The binding site on this DUF192 domain-containing protein from a Clostridiales bacterium poses a problem of mixed chemistry. Aromatic and aliphatic side chains on a helix and nearby loops lie among histidines and positively charged residues, so a binder must cover greasy surface while accommodating polar groups. Here a 65-residue minibinder is altered in steps, each applied to the working design, meaning the best so far. All structures and binding effects are computed, and only experiments could confirm them.

Target sequence: MNIPREPLARALTENDEVLFNRVIIAHSFWQKLFGLLPYPPLQPGEAMLLPYTRRVHTFGMRFHIDVGYLDKEGRLLYVETLPPQRLGSFLRAAAHVLEAPKGSLENLPPRSRILFAPLQGETTPRETKSQTGSGVASR

Starting binder: MARVRLHLTPESIEGILEFIRELVAEDPSVTVRIRRTPDGRGEDAYLHDRRTGDEALIELLLREQ

A model of the two together, with the target as the first chain:
Amino acid sequence: MNIPREPLARALTENDEVLFNRVIIAHSFWQKLFGLLPYPPLQPGEAMLLPYTRRVHTFGMRFHIDVGYLDKEGRLLYVETLPPQRLGSFLRAAAHVLEAPKGSLENLPPRSRILFAPLQGETTPRETKSQTGSGVASR
Amino acid sequence: MARVRLHLTPESIEGILEFIRELVAEDPSVTVRIRRTPDGRGEDAYLHDRRTGDEALIELLLREQ
Repeated sequence: MNIPREPLARALTENDEVLFNRVIIAHSFWQKLFGLLPYPPLQPGEAMLLPYTRRVHTFGMRFHIDVGYLDKEGRLLYVETLPPQRLGSFLRAAAHVLEAPKGSLENLPPRSRILFAPLQGETTPRETKSQTGSGVASR
Repeated sequence: MARVRLHLTPESIEGILEFIRELVAEDPSVTVRIRRTPDGRGEDAYLHDRRTGDEALIELLLREQ
């Protein structure tokens, strides 16, 4: 699975359906160490991907999260809900970990493939509000 | 420099130290030094990234019974 180099991404199904419209990609050691601690509680549609990571924790957190363990192709191997103050499961087969709002991963089929794409692939910040919001060649 | 203080059971302290060691093992630019707190009631993990100069102190303190 290709991991975006950008700091933010979208999570998609194999059918191009958006699972999460704002995913933080934890590229640095410090982002992986602190996880969600520096951030406000995840809102619906938000998530954090920890690439090349097999384990996470919730120490210092005050809310539950869903944790999805992905193989190197992005297939969902295991999902658990972690309460605060816990160390997540260790899965040898995991290549990446996805942290998401409680309940957001529970309905995904086993081995669902999750793909990540850069958040701003369609528009530039310059055209935030104009009449165009898609690939329309508006001007 | 980041500074985090956690109040934990002994088992959770061990788990967090193991997690830190695992992350450090995957990043050769980062070192960790673990020392018992002066009052003997916990562990301090001092992290240093040689590439960036970034540092963190993680204080792992025993929760009272």

At the outset, the binder's strands and first helix together cover the target's helical Phe29, Trp30, Lys32, Leu33 and Phe34 and its loop residues Arg55, His57 and Phe59. Every substitution below is in the binder.

## Step 1: Positions 19 and 55

Leucine goes in place of helical Phe19, which rests against target Leu33, Arg55 and His57, and arginine in place of Glu55, which grazes target Trp30 from the fourth strand. The modelled interface improves, and both are kept. Leu19 only brushes target Arg55 and His57, while the new arginine has no stable partner, so the contacts leave the gain unexplained.

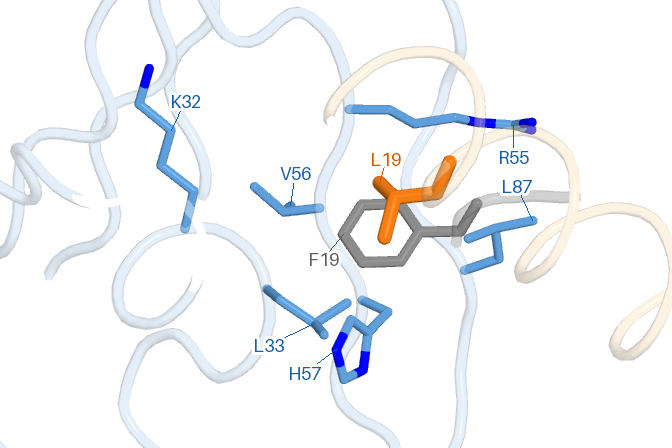
Leucine (orange) in place of Phe19 (gray), with target residues including Leu33, Arg55 and His57 in blue. The close-ups each come from a single predicted structure, whose polar contacts are dashed; the discussion ignores those that don't recur across predictions.

## Step 2: Position 55

Serine is tried in place of the binder's Arg55, which holds no lasting contact. Computed binding hardly moves, and arginine stays. Serine just skims target Trp30, suggesting that arginine itself contributes little.

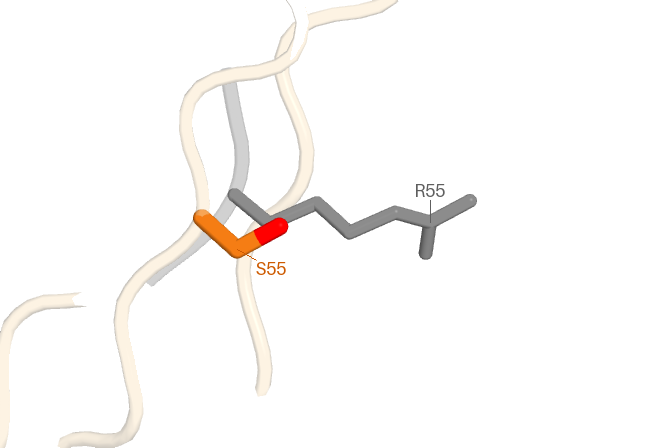
Serine in place of binder Arg55, with no target residue near enough to draw.

## Step 3: Position 27

Tyrosine comes in place of Asp27, a loop residue that scarcely reaches target Phe29. Computed binding goes up, and tyrosine joins the working design. It lies against target Ser28, Phe29 and Lys32, with hydrogen bonds to Lys32 and the backbone of target His27. The broad ring probably covers surface that a short carboxylate cannot.

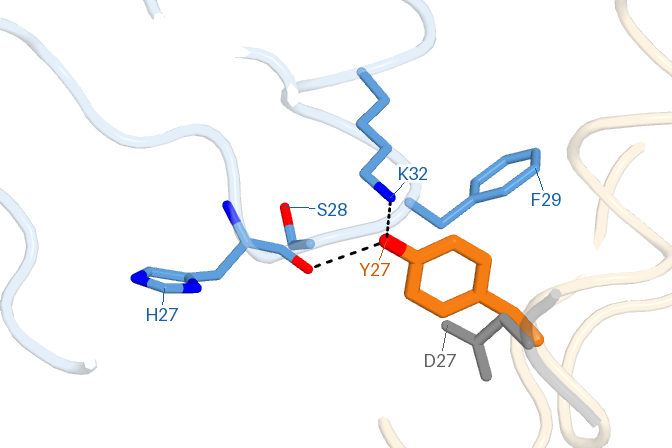
Tyrosine in place of Asp27, beside target His27, Ser28, Phe29 and Lys32.

## Step 4: Position 27

Next is leucine in place of Tyr27, which engages target residues His27, Ser28, Phe29 and Lys32. The modelled interface deteriorates sharply, so tyrosine remains. No reliable binding arrangement emerges; hydrophobic character alone seems insufficient here.

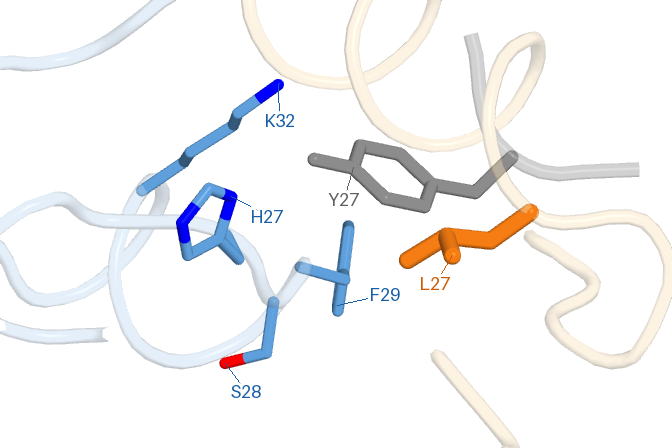
Leucine in place of Tyr27, with target His27, Ser28, Phe29 and Lys32.

## Step 5: Position 2

The first strand receives phenylalanine in place of Ala2, which has no regular target partner. This is predicted to be harmless but no help, and is not adopted. Phe2 meets target Phe34 as binder Val4 loses it, perhaps merely trading one contact for another.

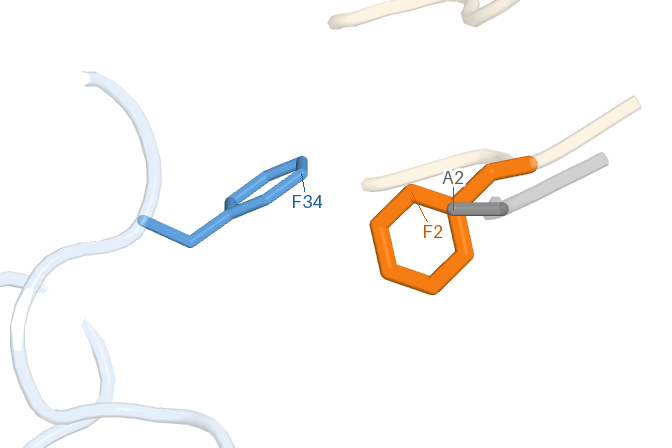
Phenylalanine in place of Ala2, near target Phe34.

## Step 6: Position 23

Isoleucine stands in place of Leu23, a helix residue nestled against target Phe29, Lys32 and Leu33. Expected affinity is about the same, and leucine is retained. Isoleucine reaches the same three residues, so different branching appears tolerable at this size.

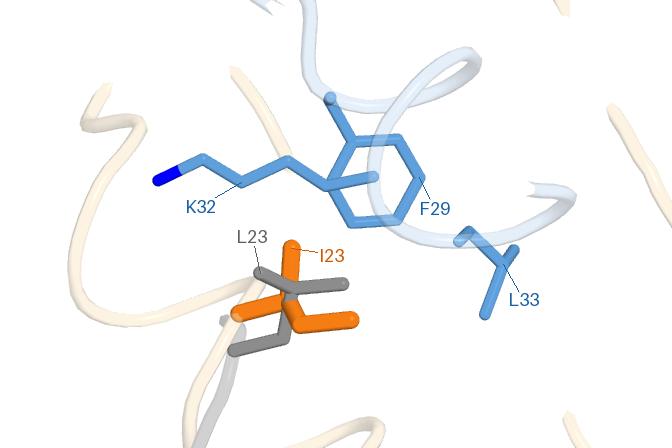
Isoleucine in place of Leu23, among target Phe29, Lys32 and Leu33.

## Step 7: Position 23

Alanine in place of Leu23 shortens the side chain facing target Phe29, Lys32 and Leu33. Computed binding goes down steeply, and the substitution is discarded. Ala23 touches only Phe29, and its methyl group probably leaves a gap between the two helices.

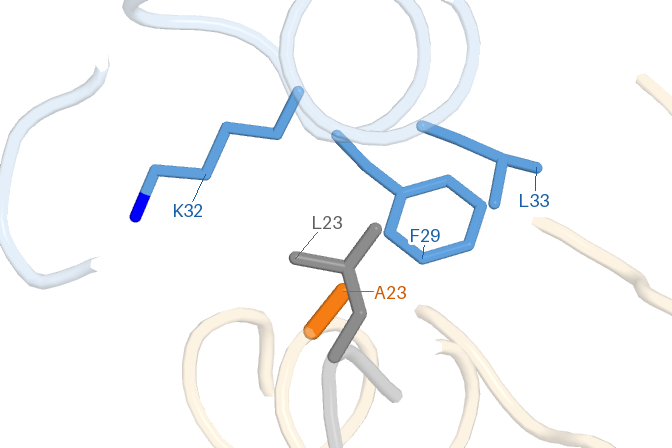
Alanine in place of Leu23, with target Phe29, Lys32 and Leu33.

## Step 8: Positions 2, 19 and 43

This step puts phenylalanine in place of both Ala2 and Leu19, and tyrosine in place of third-strand Glu43. Of the old residues, only Leu19 steadily touches the target, at Val56 and His57. The combination is predicted to be harmful and is dropped. Phe2 meets target Phe34, Phe19 meets target Leu33 and His57, and Tyr43 finds no partner. A salt bridge from binder Glu26 to target Lys32 disappears, which may contribute, but no single substitution can be blamed.

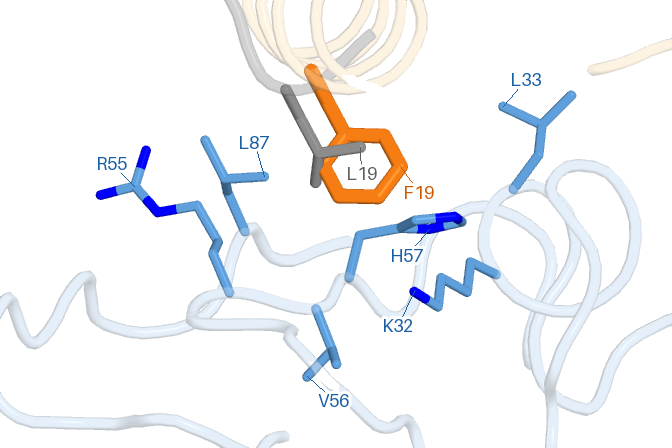
Phenylalanine in place of Leu19, with target residues including Leu33, Val56 and His57.

## Step 9: Position 6

Glycine is introduced in place of Leu6, which leans on target Phe59 from the first strand. The change is expected to reduce affinity, so leucine stays. Glycine makes no lasting contact, probably uncovering part of the ring and perhaps loosening the strand.

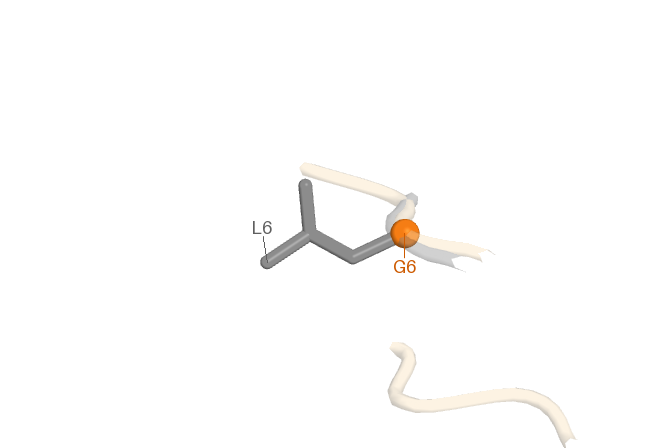
Glycine in place of Leu6, with the old binder overlaid on the new pose and no target residue close enough to draw.

## Step 10: Positions 26, 27 and 47

Aspartate goes in place of Glu26, lysine in place of Tyr27 and arginine in place of Leu47. Helical Glu26 pairs with target Lys32, Tyr27 covers the start of the target helix, and third-strand Leu47 touches target Phe29 and Trp30. The modelled interface deteriorates greatly, and none is kept. The binder shifts, Asp26 and Lys27 hold no contacts, and Arg47 retains only Phe29. Charged groups plausibly suit this aromatic patch poorly, though the three effects cannot be separated.

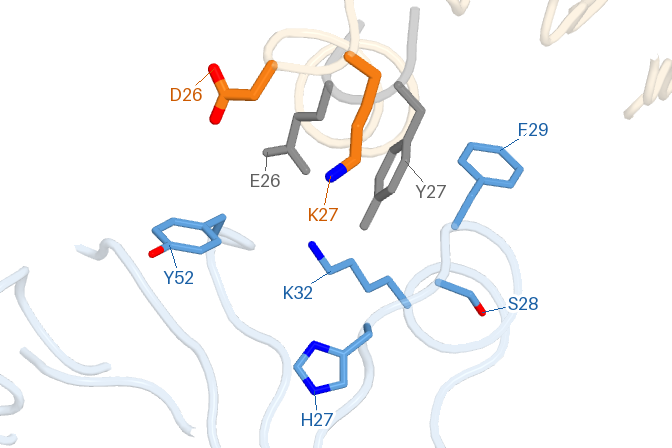
Lysine in place of Tyr27 and aspartate in place of Glu26, with target residues including Phe29, Lys32 and Tyr52.

## Step 11: Position 23

Histidine is tested in place of Leu23, the neighbour of target Phe29, Lys32 and Leu33. Computed binding holds level, leaving the working design unchanged. His23 keeps the first two partners and exchanges Leu33 for target Thr53. Taken with isoleucine and alanine, this suggests that adequate bulk matters more than strict hydrophobicity.

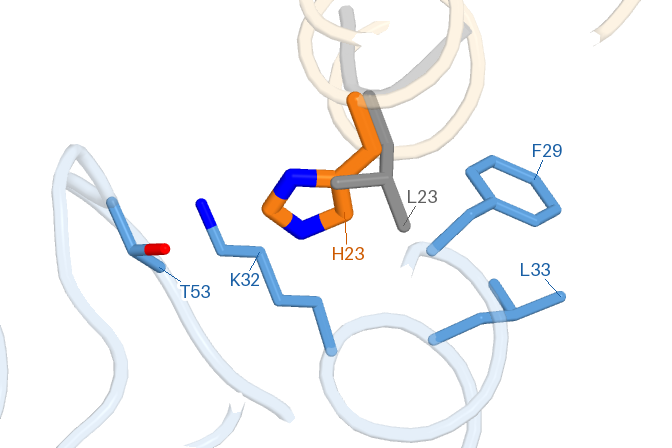
Histidine in place of Leu23, beside target Phe29, Lys32, Leu33 and Thr53.

## Step 12: Position 20

The helix takes lysine in place of Ile20, which only grazes target Leu33. This is predicted to be very harmful and is rejected. Lys20 presses on Leu33, but the binder moves, with Val4 leaving target Phe34 and Leu8 leaving target Phe59. Isoleucine may support the binder's own packing in a way that a charged chain cannot.

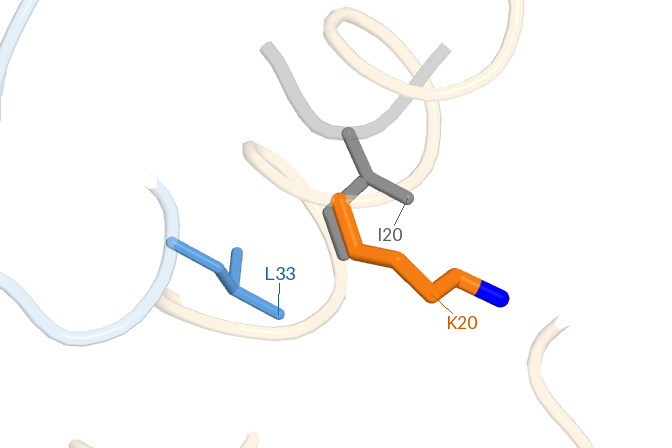
Lysine in place of Ile20, next to target Leu33.

## Step 13: Position 2

Serine appears in place of Ala2, which lacks a stable target contact. Predicted affinity is essentially unchanged, and alanine remains. Serine finds no partner either, consistent with an undemanding position at the edge.

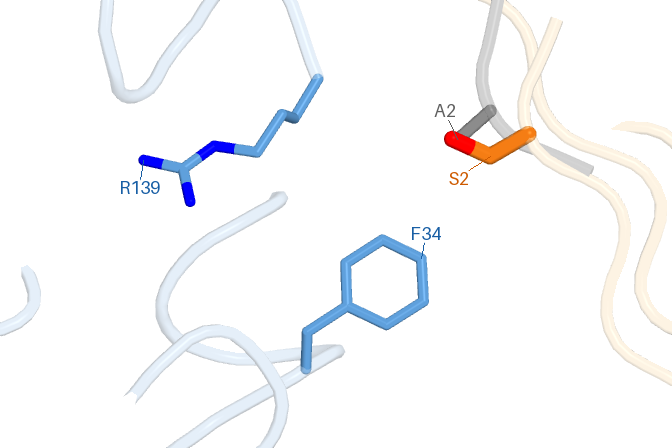
Serine in place of Ala2, with target Phe34 and Arg139.

## Step 14: Positions 23 and 27

Tryptophan in place of Leu23 accompanies serine in place of Tyr27; both old residues touch target Phe29 and Lys32. The pair is expected to reduce affinity severely and is set aside. No dependable pose is found. Crowding by tryptophan, loss of the tyrosine ring, or both could be responsible.

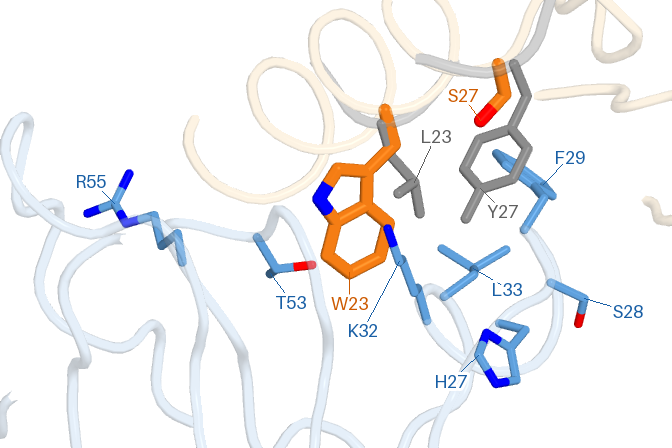
Tryptophan in place of Leu23 and serine in place of Tyr27, overlaid on the earlier pose near target Phe29, Lys32 and Leu33.

## Step 15: Position 16

Methionine enters in place of Ile16, a helix residue touching target Phe59. The substitution is predicted to be helpful and is carried forward. Met16 keeps Phe59 and adds target His57 and Leu87, probably because its longer, flexible chain reaches further along the loops.

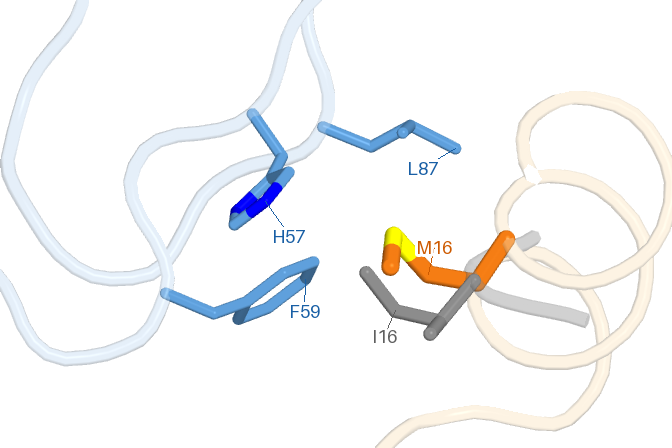
Methionine in place of Ile16, with target His57, Phe59 and Leu87.

## Step 16: Positions 8, 19 and 27

Phenylalanine goes in place of Leu8, Leu19 and Tyr27. First-strand Leu8 touches target Phe59, Leu19 now meets target Arg55 and Val56, and Tyr27 packs and hydrogen-bonds around the start of the target helix. The modelled interface improves, and all three are kept.

Phe8 stays on Phe59, Phe19 spans target Arg55, Val56, His57 and Leu87, and Phe27 covers target Ser28, Phe29 and Lys32 without tyrosine's hydrogen bonds. Broader aromatic packing may explain the gain, but no one ring can be credited. Phe19 is on the losing side in steps 1 and 8, so its value may depend on its neighbours.

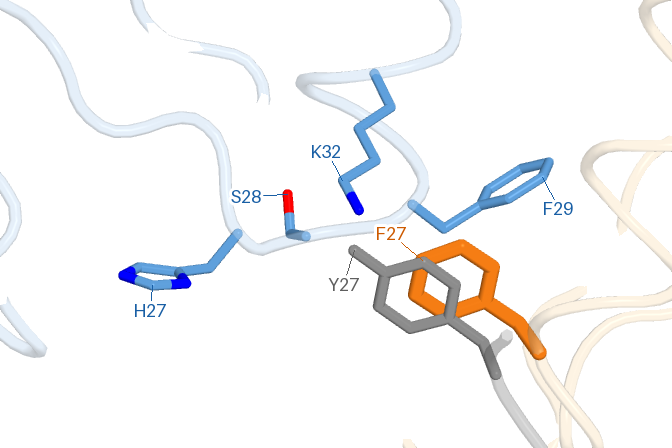
Phenylalanine in place of Tyr27, beside target His27, Ser28, Phe29 and Lys32.

## What the predictions favor

The design from step 16 is the best overall, with computed binding far above the start. It differs by Phe8, Met16, Phe27 and Arg55, while position 19 has returned to phenylalanine.

Final binder: MARVRLHFTPESIEGMLEFIRELVAEFPSVTVRIRRTPDGRGEDAYLHDRRTGDRALIELLLREQ

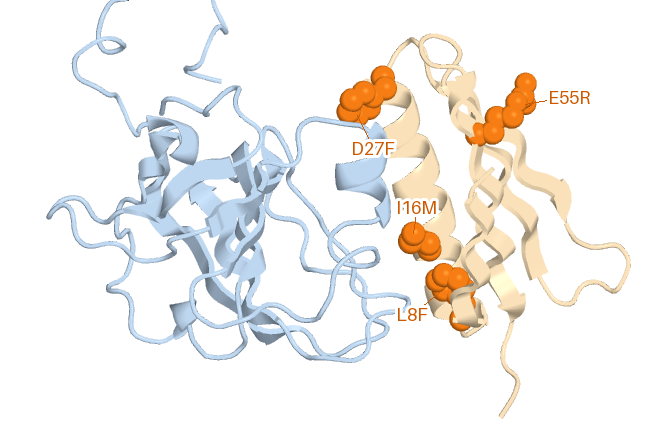
The final complex, with the target pale blue, the binder pale orange and side chains that differ from the start as orange spheres.

Against the target helix, the predictions favor an aromatic ring at binder position 27, apparently with or without a hydroxyl, and a medium-sized side chain at 23. Binder Val24, Val30 and Leu47 add nonpolar cover for target Phe29, while Val4 and Ile58 cover target Phe34. Against the target loops, they favor leucine at 6 and methionine at 16 around Phe59, with phenylalanines at 8 and 19 supported only as part of a combination. Binder positions 2 and 55 appear permissive.

The predictions argue against shrinking position 6 or 23 to a tiny residue, putting leucine at 27 or lysine at 20, and placing charges at 27 and 47 together with a shorter acid at 26.